# Sequence changes in a minibinder directed at a phage tail protein

The target was a phage tail protein from Rhodobacterales, or possibly one domain of it, and the binder was a helical miniprotein of 93 residues.

Target sequence: MPYATFTPPVAPSPGTTITPLVALNETTFGDGYAQASPRGINALRRKVSLSWDALTFEQAKAIEGFFIAQAGYKPFMWTVRGDSAPTKWVCRTWSRTDAAPAGVRATFDEWFGNAG

Starting binder: SLNDRMFAAHMRKQIAWAKKQRLTKRLKRLLRNMKLKLRLFERAMRAGDRRLIAKYRDQLEAAFIAFMDRYEAVKKARAAAGEDGGAGADDDD

Predicted complex (target, then binder):
Amino acid sequence: MPYATFTPPVAPSPGTTITPLVALNETTFGDGYAQASPRGINALRRKVSLSWDALTFEQAKAIEGFFIAQAGYKPFMWTVRGDSAPTKWVCRTWSRTDAAPAGVRATFDEWFGNAG
Amino acid sequence: SLNDRMFAAHMRKQIAWAKKQRLTKRLKRLLRNMKLKLRLFERAMRAGDRRLIAKYRDQLEAAFIAFMDRYEAVKKARAAAGEDGGAGADDDD
């Protein structure tokens, strides 16, 4: 199933924050021989905080319109800066600043099962 | 993989949440399909079958999106009906 591609009309403002979500494979030693492993580092998902600080009203509405269409649960394709290929993301939270110039802030959570 | 296990855990939470909602007949069918795809996905993971893991991951994603698309449509229709004082629009979707 093809996912929508997020192609904002303006690149995010500088200062995008990328936070790795380190997931540890936690195993309880008390009930078996299954061993705890720090392999969670190898299964990182990322959280990205994005901002657009200098948008026309139309541009801000277009960006927000994409997030509204995805409704917080539909994954979309987007290439975070530094990646060579797009991966899947979900945007559960965003806000639009109703000012001149307009702004948008959003948080993307990397979806499970990336491009693999 | 750990990513696949986290996805399965996420879907289990979504199914538990969905069971608590007032569902139409169609939403109940979509929920049953989601449960089936989760079971198939988990079985594929236990078998270590990489092709089936990828296949059922995609099918489970699609089942979740189909459920959520319909759920949000029903929720919107119920809100509109409630504002108009009418019956819900949830019968058979």

The site lay in target loops, where the aromatic residues Y3, Y73, W111 and F112 sat alongside A23, P75, G113 and the basic R45 and K74. Binder helix 1 faced the region around F112, while helix 3 ran past W111 to Y73. All structures and all effects of sequence changes were computed, not measured. Each mutant was built on the running best and compared with it.

## N3L and D69S

When introduced into the starting binder, N3L and D69S greatly impaired predicted binding. Binder N3 had hydrogen-bonded to the backbone of target G113, while binder D69 had hydrogen bonds to target Y73 and a salt bridge with K74. Leucine has no side-chain hydrogen-bonding group, and serine is short and uncharged, so polar anchors were probably lost on both helices. The mutant could not be placed reliably on the target and was discarded.

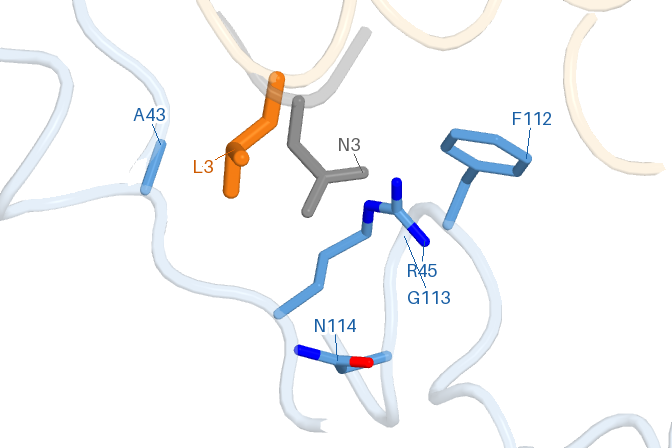
N3L overlaid on the earlier pose near target R45, F112 and G113, with the old side chain gray, the new one orange and target residues blue. These views use one predicted model apiece and draw its polar contacts as dashes; the discussion ignores those that don't recur across predictions.

## E61M and I65W

E61M with I65W severely weakened modelled binding. On helix 3, E61 had hydrogen-bonded to target Y3 and W111 and paired with K88, and I65 had rested against P75. Methionine cannot replace those polar interactions, and tryptophan may have been too bulky. No dependable complex emerged, and neither substitution was kept.

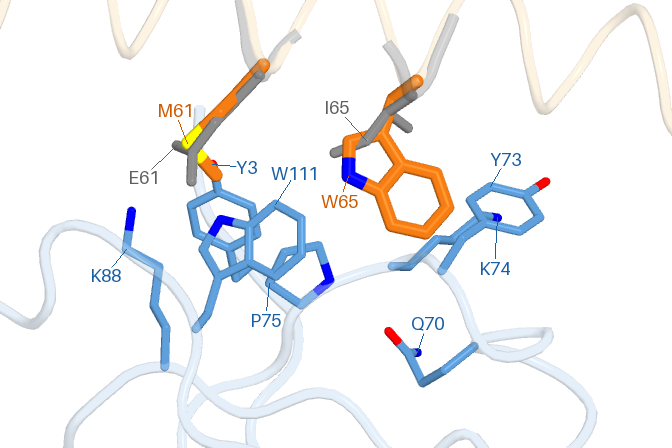
E61M and I65W superimposed on the earlier pose, with target Y3, P75, K88 and W111.

## M6E and E72V

In the M6E/E72V mutant, predicted binding was enhanced. Binder M6 had lain against target A23 and F112; glutamate kept the F112 contact and added a salt bridge with R45. On helix 3, V72 packed against target Y73 as E72 had, and binder E61 gained packing against Y3. The new charge pair and a nonpolar neighbour for the Y73 ring were both plausible contributors, but could not be separated. This mutant became the running best.

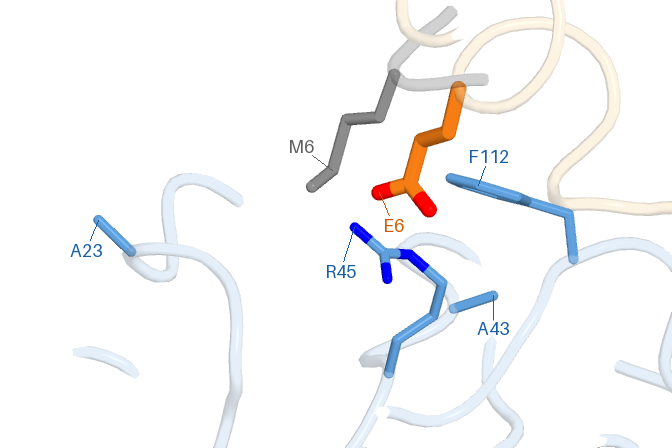
M6E beside target A23, R45 and F112.

## A62D

Introducing A62D impaired computed binding. Binder A62, on helix 3, had only grazed target M1, and aspartate found no lasting partner. The adjacent E61 lost its packing against target Y3, suggesting an indirect cost. Alanine was retained.

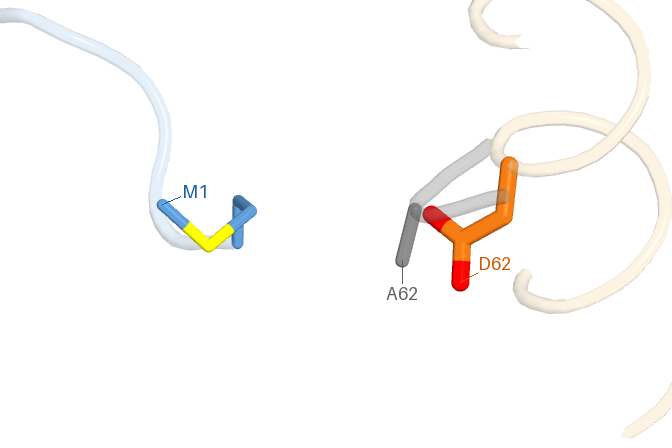
A62D near target M1.

## E6Y and M11Y

E6Y and M11Y together weakened predicted binding. Binder Y6 still met target F112 and hydrogen-bonded to the A23 backbone, but the salt bridge with R45 was gone. Y11, also on helix 1, merely brushed target W111, as methionine had. The binder shifted, losing the bond from N3 to target G113 and the packing of D69 on Y73. The larger rings apparently offered too little in return, and the pair was dropped.

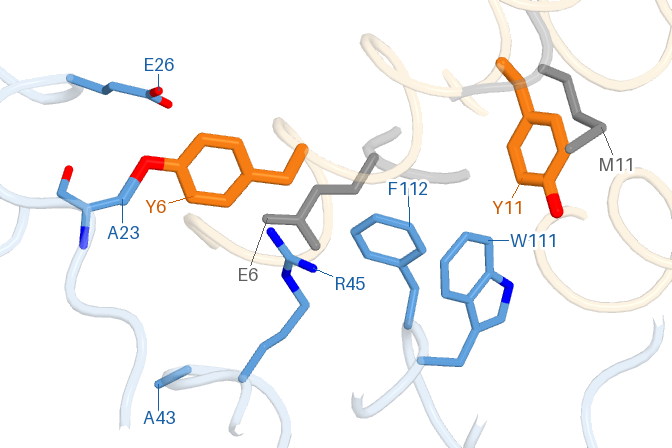
E6Y and M11Y with target A23, R45, W111 and F112.

## E6D and A62G

For the E6D/A62G mutant, modelled binding was diminished. Binder D6 kept the negative charge and the contact with target F112 but did not pair with R45, presumably because it was one methylene shorter. G62 lost the faint contact with target M1, and glycine also tends to destabilize helices. The pose moved, and binder E61 no longer packed on Y3. The running best stood.

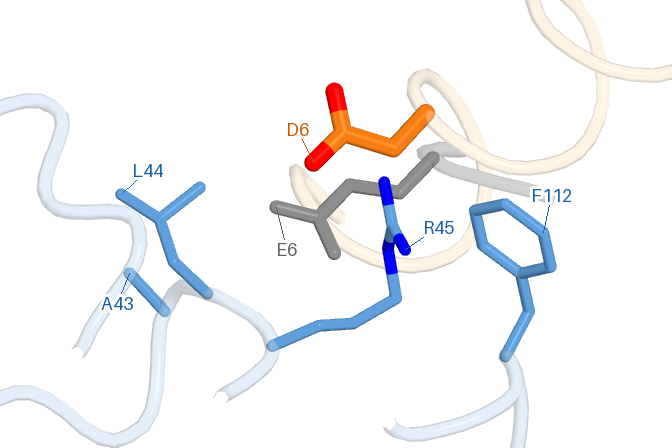
E6D beside target R45 and F112.

## M11W and A62I

When placed in the running best, M11W and A62I impaired predicted binding. Both turned marginal contacts into real packing, binder W11 against target W111 and I62 against M1. The binder moved, however: its R57 now hydrogen-bonded to the target G113 backbone in place of N3, and the packing of E61 on Y3 and D69 on Y73 disappeared. Added bulk seemed to have come at the expense of the existing fit, and it was not kept.

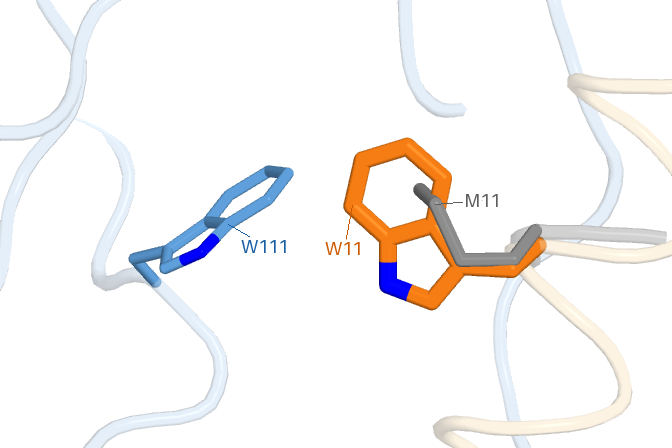
M11W near target W111, with the old binder superimposed on the new pose.

## D58N

D58N weakened computed binding, although neither residue at this helix 3 position held a steady contact with the target. Binder E61, one turn away, lost its hydrogen bond to target W111 and its packing on Y3, and D69 lost its packing on Y73. The effect appeared indirect, and the contacts did not reveal its cause. Aspartate stayed.

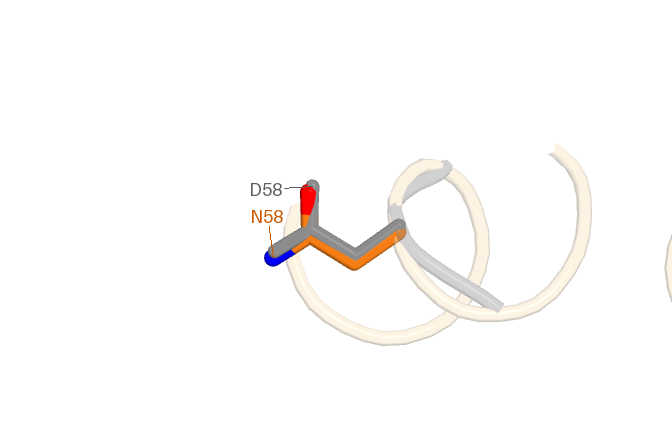
D58N, with the old binder superimposed on the new pose and no target residue close enough to draw.

## E6A and D69K

The E6A/D69K mutant showed greatly diminished predicted binding and no reliable pose. Alanine removed the acid that had paired with target R45, while lysine put a positive charge where binder D69 had paired with target K74. Repulsion may therefore have compounded the loss of the salt bridges. Both acids were retained.

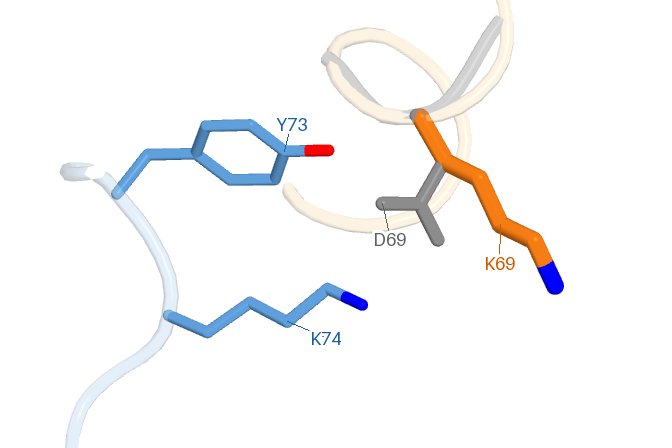
D69K overlaid on the earlier pose, next to target Y73 and K74.

## F7P

Introduced alone, F7P severely impaired modelled binding. Binder P7 still touched target F112, as the phenylalanine had, but the pose shifted. Binder E6 and H10 lost contact with F112, M11 and E61 met it instead, and D69 stopped packing on Y73. Proline lacks both the aromatic ring and the backbone NH needed within a helix, so it probably disrupted the face that helix 1 presented. It was rejected.

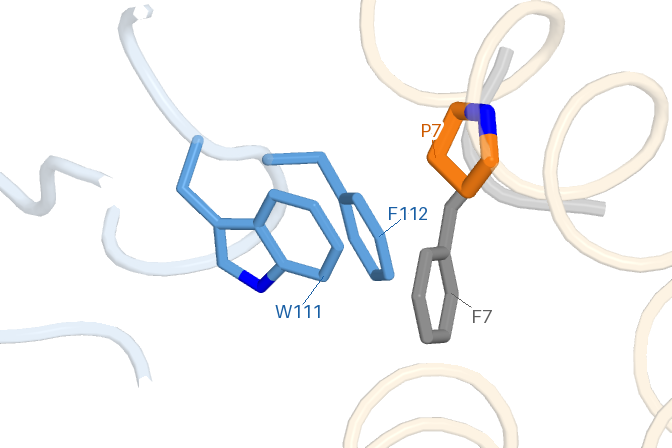
F7P with target W111 and F112.

## E61W and I65M

E61W with I65M sharply weakened predicted binding, leaving no trustworthy pose. Binder I65 had only light contacts in the running best, whereas E61 was engaged with target Y3, W111 and K88. Loss of the carboxylate was thus the likelier cause, as it may have been with E61M, though neither was tested alone. The pair was discarded.

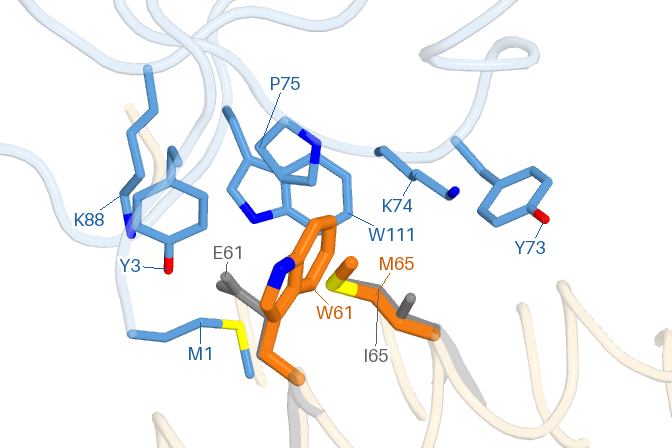
E61W and I65M superimposed on the earlier pose, with target Y3, Y73, P75, K88 and W111.

## A62K

In the A62K mutant, computed binding was diminished. Lysine, like alanine, only skimmed target M1. Binder N3 gained a contact with target A115, but E61 lost its packing on Y3, as it had with every other replacement of A62. Since both charges fared poorly, alanine may simply have suited the local geometry, and it was kept.

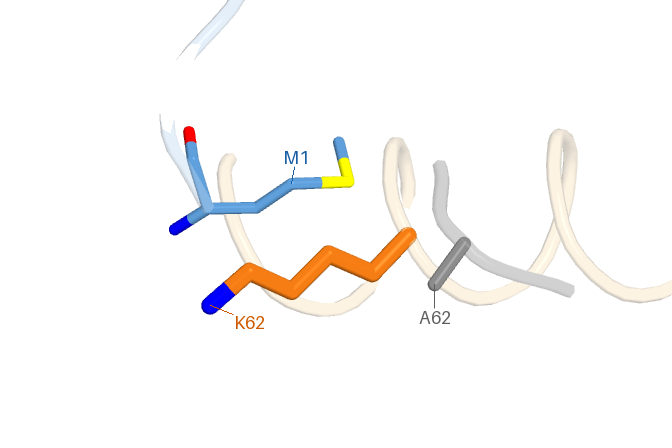
A62K near target M1.

## E6M and H10Y

When introduced together, E6M and H10Y had no clear effect on predicted binding. Binder M6 gave up the salt bridge with target R45 and packed on A23 and F112. Y10, a turn further along helix 1, reached target W111 as well as the F112 that histidine had touched. The pose shifted, and binder D69 lost its packing on Y73. Broader packing may have offset the losses, but the running best was not displaced.

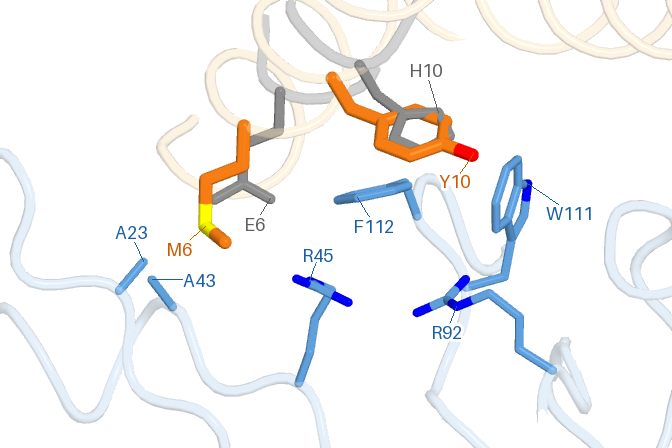
E6M and H10Y with target A23, R45, W111 and F112.

## K28R and F64Y

K28R with F64Y strengthened modelled binding. Position 28, on helix 2, had no sustained target contact with either side chain. On helix 3, F64 had packed only on target Y73 in the running best, while Y64 met both Y73 and W111. This made the tyrosine the more plausible contributor, although it was not isolated and no hydrogen bond was seen for its hydroxyl. Both substitutions were carried forward.

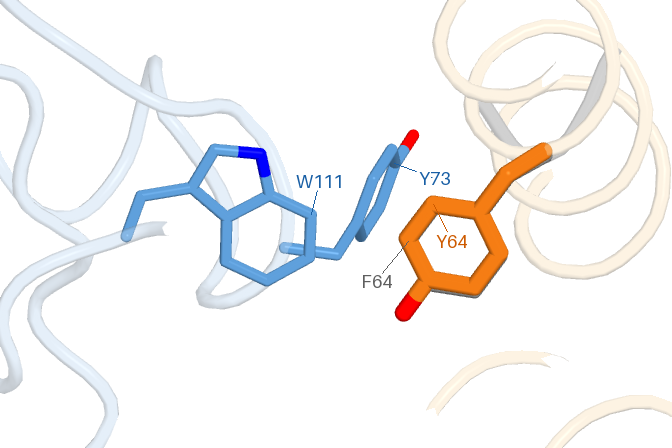
F64Y beside target Y73 and W111.

## R57L and D69F

For the R57L/D69F mutant, predicted binding was greatly diminished, and no pose could be assigned with confidence. Binder R57, on helix 3, had rested against target G113. Phenylalanine at 69 might have stacked on target Y73, but could supply neither a side-chain hydrogen bond nor a charge for K74. The result resembled those of the other D69 mutants, and the pair was dropped.

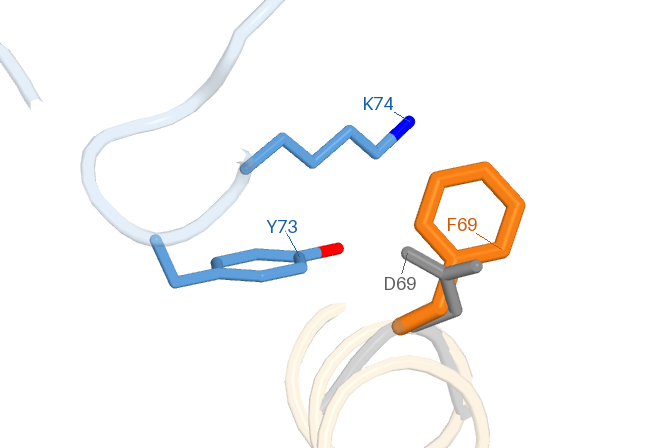
D69F overlaid on the earlier pose, next to target Y73 and K74.

## E61A and I65T

Introducing E61A and I65T severely impaired computed binding, again without a reliable pose. Alanine removed the hydrogen-bond acceptor for target Y3 and W111, and threonine offered less nonpolar surface to P75. Smaller residues thus fared no better than larger ones, pointing to a need for specific chemistry rather than more room. Neither was kept.

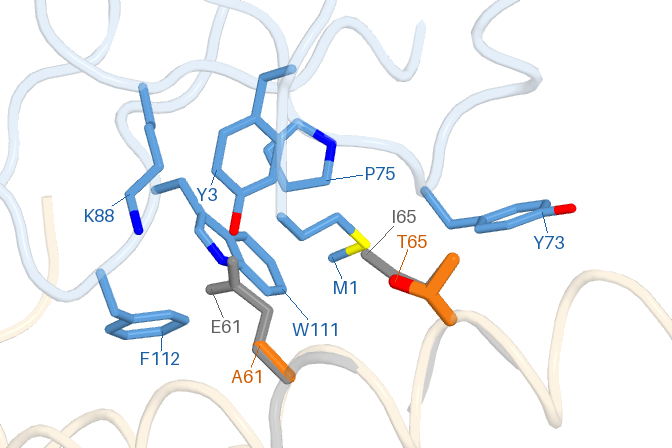
E61A and I65T superimposed on the earlier pose, with target Y3, P75, K88 and W111.

## E6M and A9Q

E6M with A9Q weakened predicted binding. Binder M6 kept contact with target F112 but lost glutamate's contact with A23 and its salt bridge with R45. Position 9, on helix 1, did not engage the target before or after. This supported a contribution from E6 that H10Y may earlier have compensated for, although a cost from Q9 could not be excluded. The running best was unchanged.

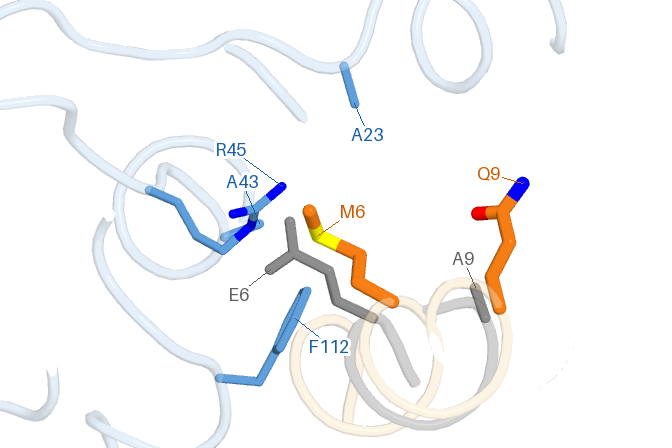
E6M and A9Q with target A23, R45 and F112.

## R57A

In the R57A mutant, modelled binding was enhanced, even though alanine gave up the contact with target G113. Binder M11 now packed on target W111, and I65 on Y73. Meanwhile, E61 kept its hydrogen bonds but lost its salt bridge with K88 and its packing on W111, and D69 lost its packing on Y73. Removing a long, basic side chain near target K88 may have let the helices settle better, but the contacts alone did not explain the gain. The substitution was kept.

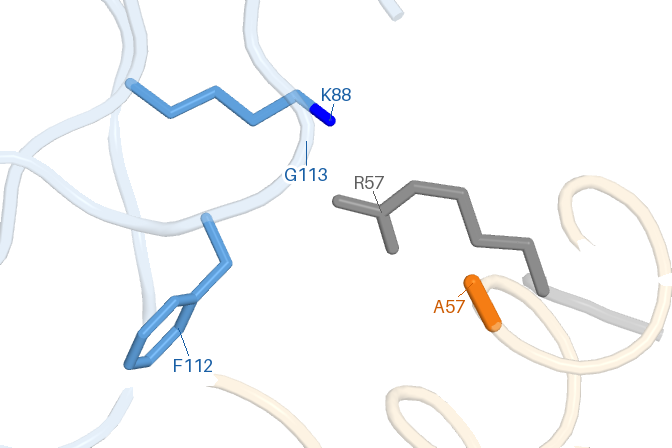
R57A near target K88, F112 and G113.

## The final design and what the target favors

The best design overall carried M6E, K28R, R57A, F64Y and E72V. Its interface was modelled with confidence, and its predicted binding was far better than that of the starting binder.

Final binder: SLNDREFAAHMRKQIAWAKKQRLTKRLRRLLRNMKLKLRLFERAMRAGDRRLIAKYADQLEAAYIAFMDRYVAVKKARAAAGEDGGAGADDDD

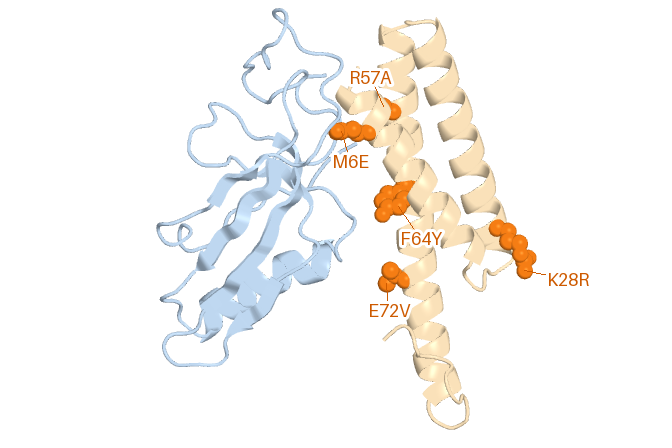
The final complex, with the target pale blue, the binder pale orange and side chains that differ from the start as orange spheres.

The predictions favored aromatic and nonpolar packing held in place by acidic side chains. On binder helix 3, E61 hydrogen-bonded to target Y3 and W111, and D69 engaged Y73 and K74. Every mutant lacking either acid fared far worse, though each also carried a second substitution. Binder Y64, I65, M68 and V72 supplied the packing around target Y73.

On helix 1, the predictions favored a glutamate at 6, long enough to reach target R45, although methionine was tolerated alongside H10Y. Binder F7, H10 and M11 covered target F112 and W111, and N3 offered a polar group to the G113 backbone.

At the margins, they favored alanine at binder positions 57 and 62 and aspartate at 58. They argued against proline within helix 1, replacing the acids at 61 and 69, and adding bulk at 11 or 62, where extra contact did not bring better predicted binding.